How does a small helical protein grip a surface where greasy side chains sit among so many charged and polar ones? The site on this DUF874 family protein from Helicobacter pylori combines a helix rich in glutamate, glutamine, lysine and leucine with neighboring strands, and a binder has to cover the nonpolar parts while accommodating the rest. All the structures and binding changes here are computed from predicted interfaces, not measured.

The target sequence is EAENARDRANKSGIELEQEQQKTNNTQKDLVKEQKDLVKEQKDLVKEQKDLVKEQKDLVKEQKDFIKYAEQNCQEKHNQFFIKKAGIKAGGIEVEAECKTPKPTKTNQTPIQPKHLPNS

The starting design, a 63-residue minibinder with two helices, is QPYDLSSPEMSAALARGLAEVKGRFVRRASRRIRGNPESERTLRRLVAENRREVAAVLREFEQ

Backbone model:
């Protein structure tokens, strides 16, 4: 009687410990799944952040390109005009002209270019 | 040296150059998005927000 009751108590204790272990393992698996989801969300946010930076770099590169065109136009003693400008697909679109000045006293001094043939 | 920017035909060369730079970005962005709706929504928001930055850039050339 007492020996049988002790045996039943030991079995119940083992069964309770096994149920607690199963619960602990399930919670561990859930925590790992949540950590994996958080990591995936962090990676997605980083990808979007990098895309933002690339778009800003695009606009800066286009700005530098327009400056280059303006400088080349002015170096030829022409006038640089932007006629239309806008944004399309995240980038700058520009319609510009490089116009000769209106005729006045034309500078007819021959400026001899250094265009001597390559050698 | 892909462009002759020294001539009165500069408008066409400039437009082509700007489109080429944009084309590189569009190709990279398309590979990164892969049809993910969250990434596409973010890109559309960035395009809309970029208008202020573009306007500031263009004002530098109107002065």
């Amino acid at each position: 009687e007492a020996e049988n009751a002790r045996d039943r108590a030991n079995k119940s204790g083992i069964e309770l410990e096994q149920e607690q272990q199963k619960t602990n393992n399930t919670q561990k698996d859930l925590v790992k799944e949540q950590k994996d989801l958080v990591k995936e969300q962090k990676d997605l946010v980083k990808e979007q952040k990098d895309l933002v930076k690339e778009q800003k770099d695009l606009v800066k590169e286009q700005k530098d390109f327009i400056k280059y065109a303006e400088q080349n136009c002015q170096e030829k003693h022409n006038q640089f005009f932007i006629k239309k400008a806008g944004i399309k697909a995240g980038g700058i679109e520009v319609e510009a002209e490089c116009k000769t000045p209106k005729p006045t006293k034309t500078n007819q001094t021959p400026i001899q270019p250094k265009h001597l043939p390559n050698s | 040296q892909p462009y002759d920017l020294s001539s009165p035909e500069m408008s066409a060369a400039l437009a082509r150059g700007l489109a080429e730079v944009k084309g590189r970005f569009v190709r990279r962005a398309s590979r990164r998005i892969r049809g993910n709706p969250e990434s596409e929504r973010t890109l559309r928001r960035l395009v809309a927000e970029n208008r202020r930055e573009v306007a500031a850039v263009l004002r530098e050339f109107e002065q």

Each round mutates the parent, meaning the best design so far, and is compared with it.

In round 1, L14I is computed to be unfavorable. The binder's Leu14, in its first helix, packs against target Phe65, Ile66 and Ala69. Isoleucine is just as greasy but branches next to the backbone, which may suit this space less well. The variant has no reliable pose in which to check that.

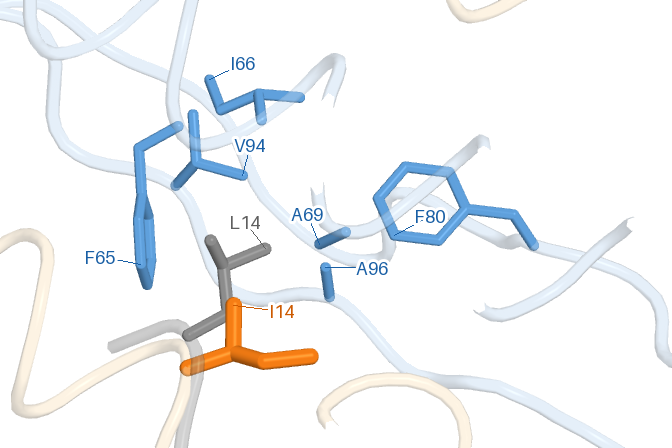
L14I near target Phe65, Ile66 and Ala69, with the old side chain gray, the new one orange and target residues blue. Dashes in these pictures mark polar contacts in a single prediction; only those that persist from model to model count as bonds in the text.

Round 2 combines L5K, I33P, L46Y and L58W, and computed binding goes down. In the parent, binder Leu5 touches target Tyr68, Ala69 and Asn72, while binder Ile33, Leu46 and Leu58 meet target Leu51, Val52 and Ala85, respectively. Added charge, a helical proline or the larger rings could each disturb this packing, and the model cannot place the variant with confidence.

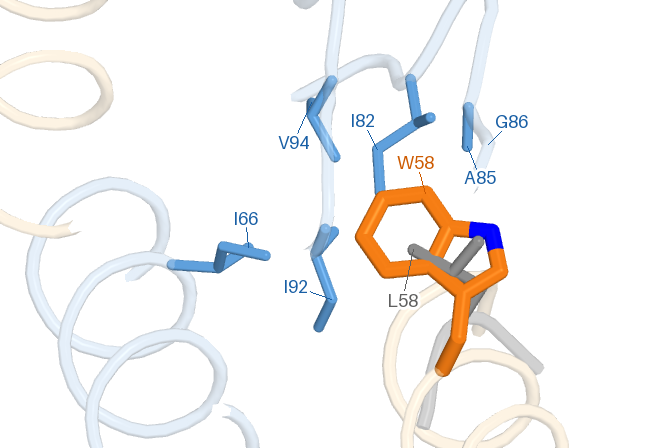
L58W overlaid on the parent's pose, near target Ile82, Ala85 and Val94.

With S39L in round 3, computed binding goes up sharply. Ser39, in the binder's second helix, only grazes target Leu44, whereas leucine packs against Leu44, Glu47 and Gln48. It probably covers both the target leucine and the nonpolar stems of the polar residues. Although binder Lys22 loses touch with target Ala89, this variant becomes the parent.

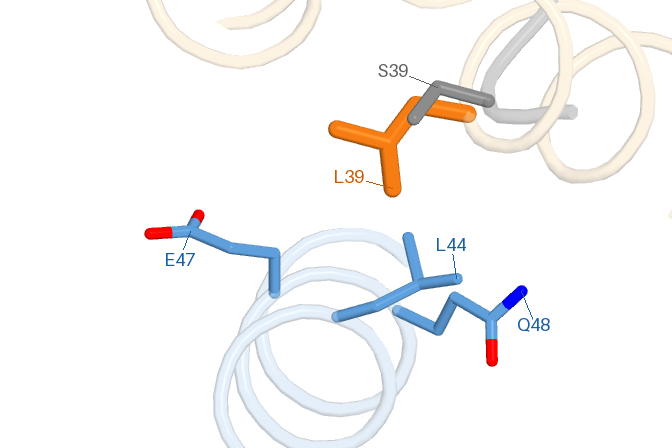
S39L beside target Leu44, Glu47 and Gln48.

Round 4 brings L14F, A15L, F25P and L39Q, a set expected to hurt badly. It alters the binder's contacts around target Phe65 and Val94, makes position 39 polar, and swaps the ring lying on target Glu54, Gln55 and Leu58 for a proline that could kink the first helix. No dependable pose emerges, and the blame cannot be divided.

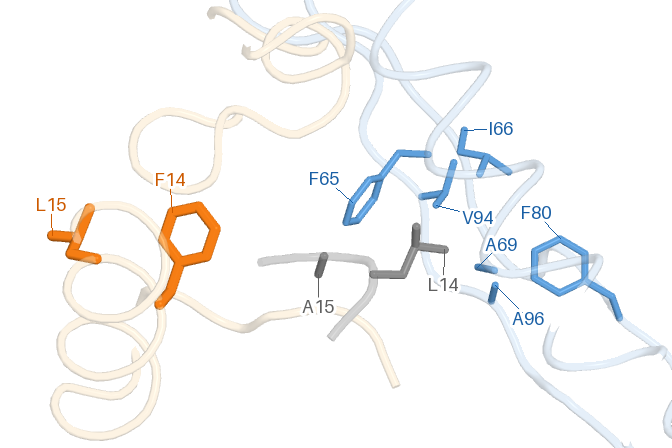
L14F and A15L overlaid on the parent's pose, near target Phe65, Ile66 and Val94.

E60D, in round 5, is expected to give a weaker binder. Glu60 on the binder's second helix forms a salt bridge with target Lys63. Aspartate keeps the charge but makes no lasting target contact, presumably because it is a methylene shorter. A new contact between binder Ile33 and target Leu51 does not make up the difference.

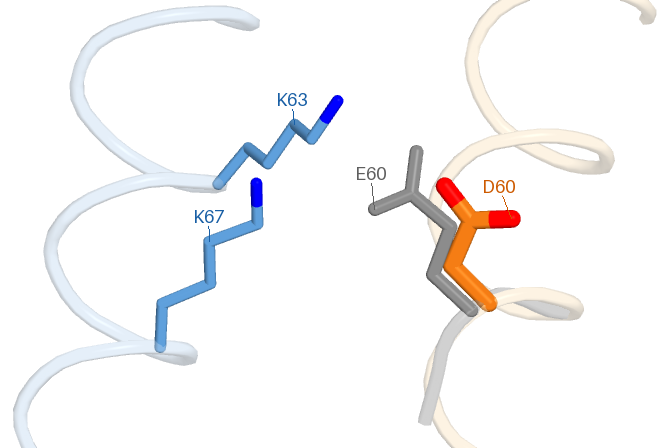
E60D with target Lys63 and Lys67.

Round 6 tries V21M, and computed binding is essentially unchanged. Methionine keeps valine's contacts with target Glu61 and Gln62 and trades target Leu58 for Phe65. Elsewhere, packing is gained at target Phe80 and Leu51, while contacts with Ile87, Lys88 and Gly90 are lost. The changes appear to cancel, and the parent stays.

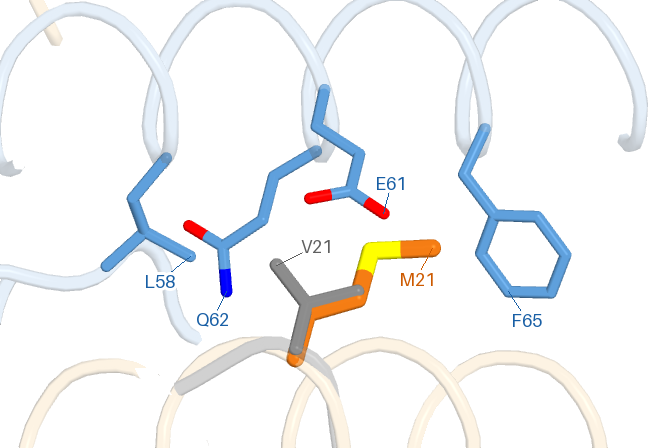
V21M among target Leu58, Glu61, Gln62 and Phe65.

In round 7, G17Q, K22R, L39S and V54A together are computed to be unfavorable. Binder Gln17 gains packing on target Phe65. Binder Arg22 keeps the salt bridge to target Glu93, but loses the hydrogen bond to the backbone of Lys88 and sits near that lysine's like charge. The smaller binder residues Ser39 and Ala54 retain only target Leu44 and Ile87, respectively. Undoing the earlier leucine gain probably contributes.

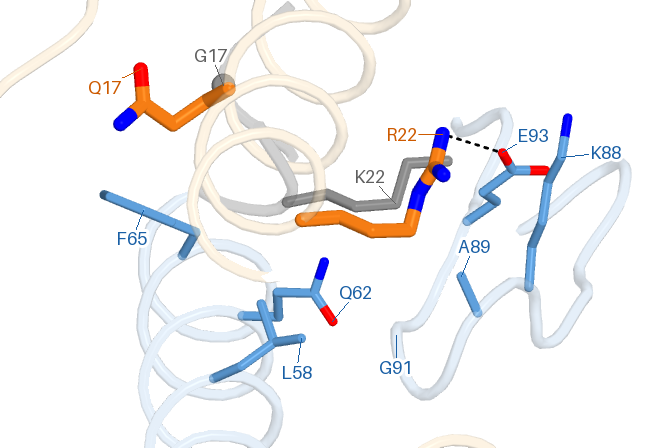
K22R and G17Q with target Phe65, Lys88 and Glu93.

Computed binding goes down steeply with L18A in round 8. Leu18, in the binder's first helix, packs on target Gln62, Phe65 and Ile66, and its backbone hydrogen-bonds to Gln62. The variant cannot be placed reliably. Alanine has the same backbone, so the likely cause is the lost nonpolar bulk in the middle of the interface.

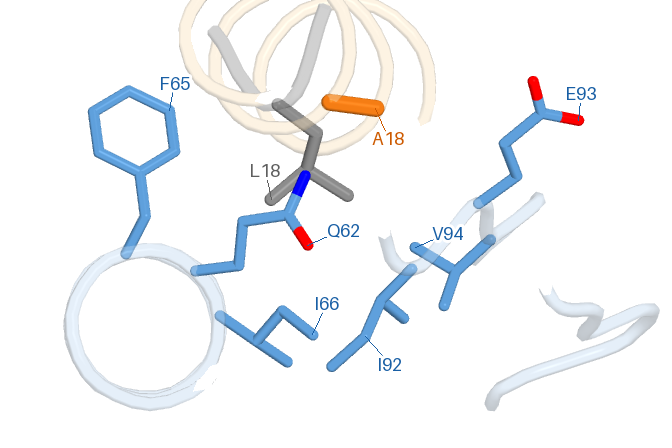
L18A overlaid on the parent's pose, near target Gln62, Phe65 and Ile66.

Round 9 pairs G17A with V57F and is expected to help. Binder Ala17 rests on target Phe65, which glycine scarcely reached, and alanine also suits a helix better. Where binder Val57 touched target Lys63 and Ile92, phenylalanine spreads across Lys63, Ile66 and Lys67, plausibly using the lysine stems as nonpolar surface. The salt bridge to target Lys63 passes from binder Glu60 to Glu53, so Glu60's bridge is evidently replaceable. The two mutations cannot be credited separately, and both go forward in the new parent.

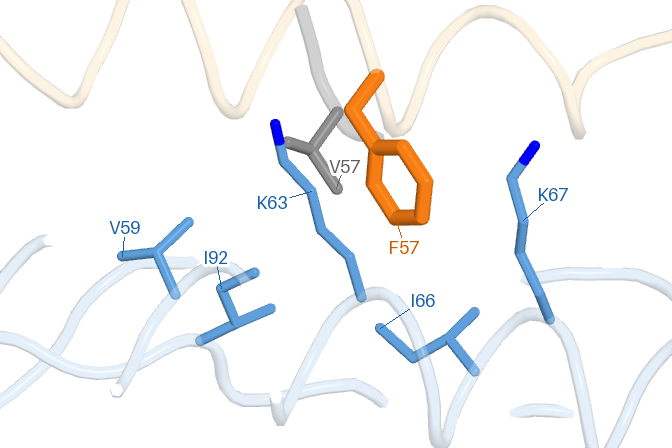
V57F with target Lys63, Ile66, Lys67 and Ile92.

Round 10 applies L14I to this parent, where it is computed to be strongly unfavorable. Isoleucine keeps leucine's contacts with target Phe65 and Ala69 but loses Ile66 and Val94, and binder Val21 comes off Phe65. Together with round 1, this suggests that leucine's shape matters, letting it touch the target's helix and strand at once.

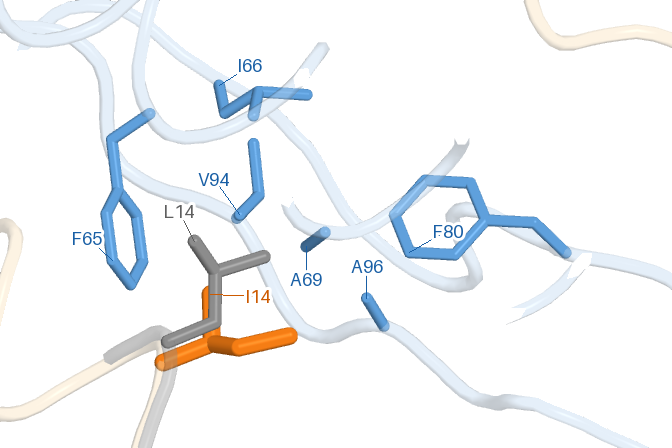
L14I among target Phe65, Ile66, Ala69 and Val94.

K22P, L39I, L46E and E53D make up round 11, which is expected to yield a far weaker binder. Proline at binder position 22 cannot pair with target Glu93 and may distort the helix. Binder Glu46 puts charge where leucine covered target Leu51, Val52 and Gln55, Asp53 shortens the partner of target Lys63, and Ile39 reshapes the side chain facing target Leu44. Without a trustworthy pose, these remain suspects.

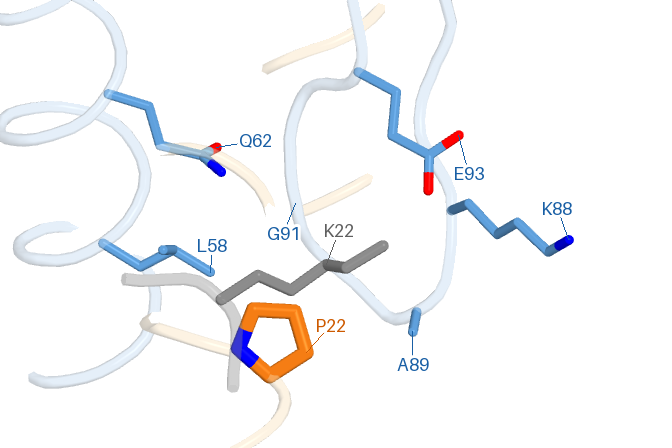
K22P overlaid on the parent's pose, near target Lys88, Gly91 and Glu93.

Round 12 introduces A17W, L18V, V21I and T42Y, and computed binding goes down a long way. Binder Trp17 still touches target Phe65, but Ile21 loses it. Binder Val18 holds target Gln62 while letting go of Ile66 and Val94. Binder Tyr42 adds packing on target Val52 but gives up threonine's hydrogen bond to Gln48. Shrinking position 18 echoes round 8, though it is not isolated here.

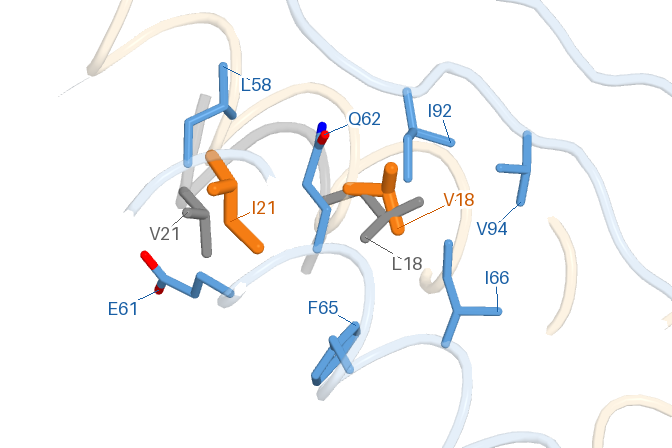
L18V and V21I with target Gln62, Phe65, Ile66 and Val94.

For round 13, L5M, R32E, L39E and V47W are computed to be very unfavorable. Binder Arg32 forms salt bridges with target Glu47, Asp50 and Glu54, so glutamates at positions 32 and 39 would bring negative charge to an acidic patch. Binder Leu5 hardly touches the target by now, and Trp47 adds bulk where valine met target Gly90. Repulsion is a reasonable guess, but the variant's placement is uncertain.

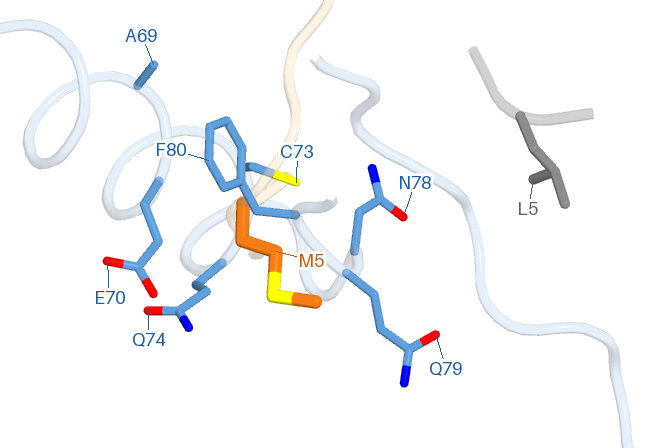
L5M overlaid on the parent's pose, near target Ala69, Cys73 and Phe80.

F25K, in round 14, is expected to hurt severely. The binder's Phe25 lies across target Glu54, Gln55 and Leu58. Lysine might seem a good partner for the glutamate, yet no convincing pose results. A broad nonpolar face probably serves this stretch of helix better than a flexible, charged chain.

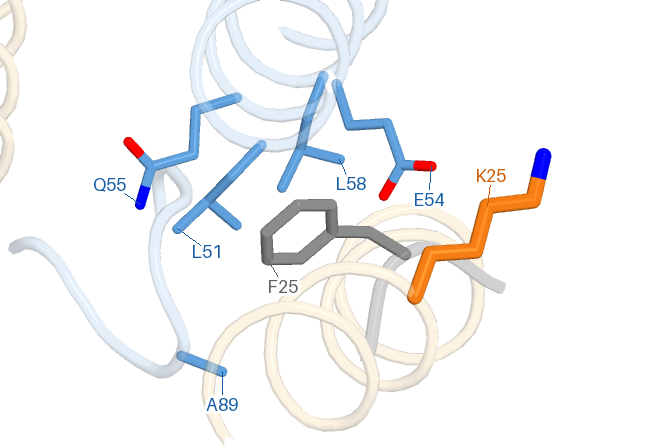
F25K overlaid on the parent's pose, near target Glu54, Gln55 and Leu58.

Round 15 makes V54I, which is computed to be about neutral. Isoleucine keeps valine's packing on target Ile87 and Ile92 and adds Val59. Target Gln55 gains a hydrogen bond from binder Asn50 but loses contact with binder Leu46. The extra carbon seems to fit without adding much, and the parent is retained.

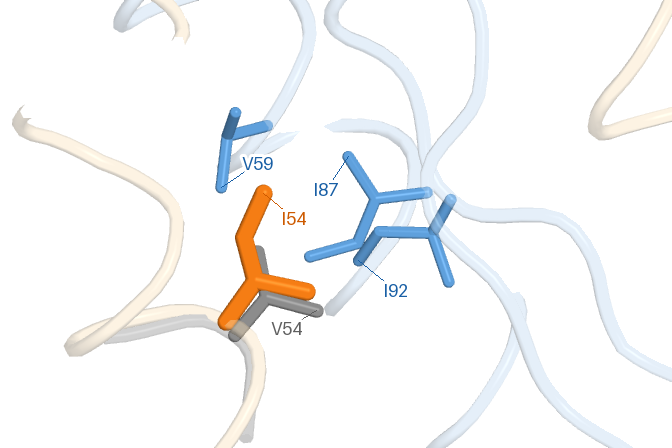
V54I with target Val59, Ile87 and Ile92.

In round 16, Y3F, E9D, V21L and K22E are expected to make a stronger binder. Binder positions 3 and 9 have no persistent target contact before or after. Binder Leu21 keeps only target Glu61 and Gln62, and Glu22 gives up lysine's links to target Lys88, Gly91 and Glu93 to pack on Leu58. The pose shifts, with binder Asn50 now hydrogen-bonding to target Gln55 and touching Leu58. Binder Leu14 leaves target Ile66 and Ala69, and binder Arg24 loses its salt bridge to target Glu61. These contacts do not clearly explain the gain, and all four mutations are kept.

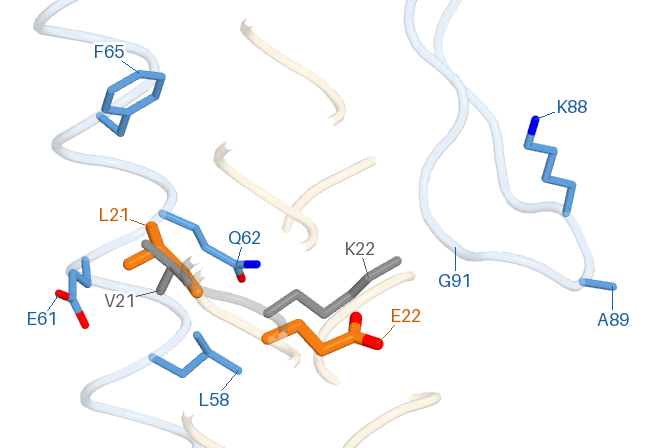
V21L and K22E with target Leu58, Glu61, Gln62 and Lys88.

That variant is the best overall, carrying Y3F, E9D, G17A, V21L, K22E, S39L and V57F. Its interface is confidently modelled, and it is expected to bind much more strongly than the starting design.

Its sequence is QPFDLSSPDMSAALARALAELEGRFVRRASRRIRGNPELERTLRRLVAENRREVAAFLREFEQ

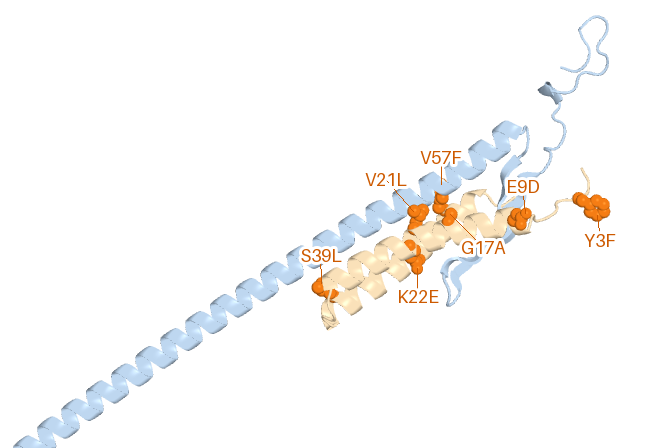
The whole final complex, with the target pale blue, the binder pale orange and side chains that differ from the start as orange spheres.

The predictions favor a binder that lays well-fitted nonpolar side chains along the target's helix and onto its strands. The best-supported binder positions are Leu14 by target Phe65 and Val94, Leu18 by target Gln62 and Ile66, Phe25 over target Glu54, Gln55 and Leu58, and Leu39 at target Leu44. Binder Ala17 and Phe57 are favored as a pair, while position 21 tolerates valine or methionine and position 54 valine or isoleucine. Among polar contacts, the best design keeps binder Arg32 against the acidic patch and hydrogen bonds from binder Thr42 and Asn50 to target glutamines, although none is tested alone.

The predictions argue against isoleucine at binder position 14, alanine at 18, lysine at 25, and shortening a glutamate that is making a salt bridge. Helical prolines and new acids facing target Glu47 also look risky, though they appear only alongside other mutations.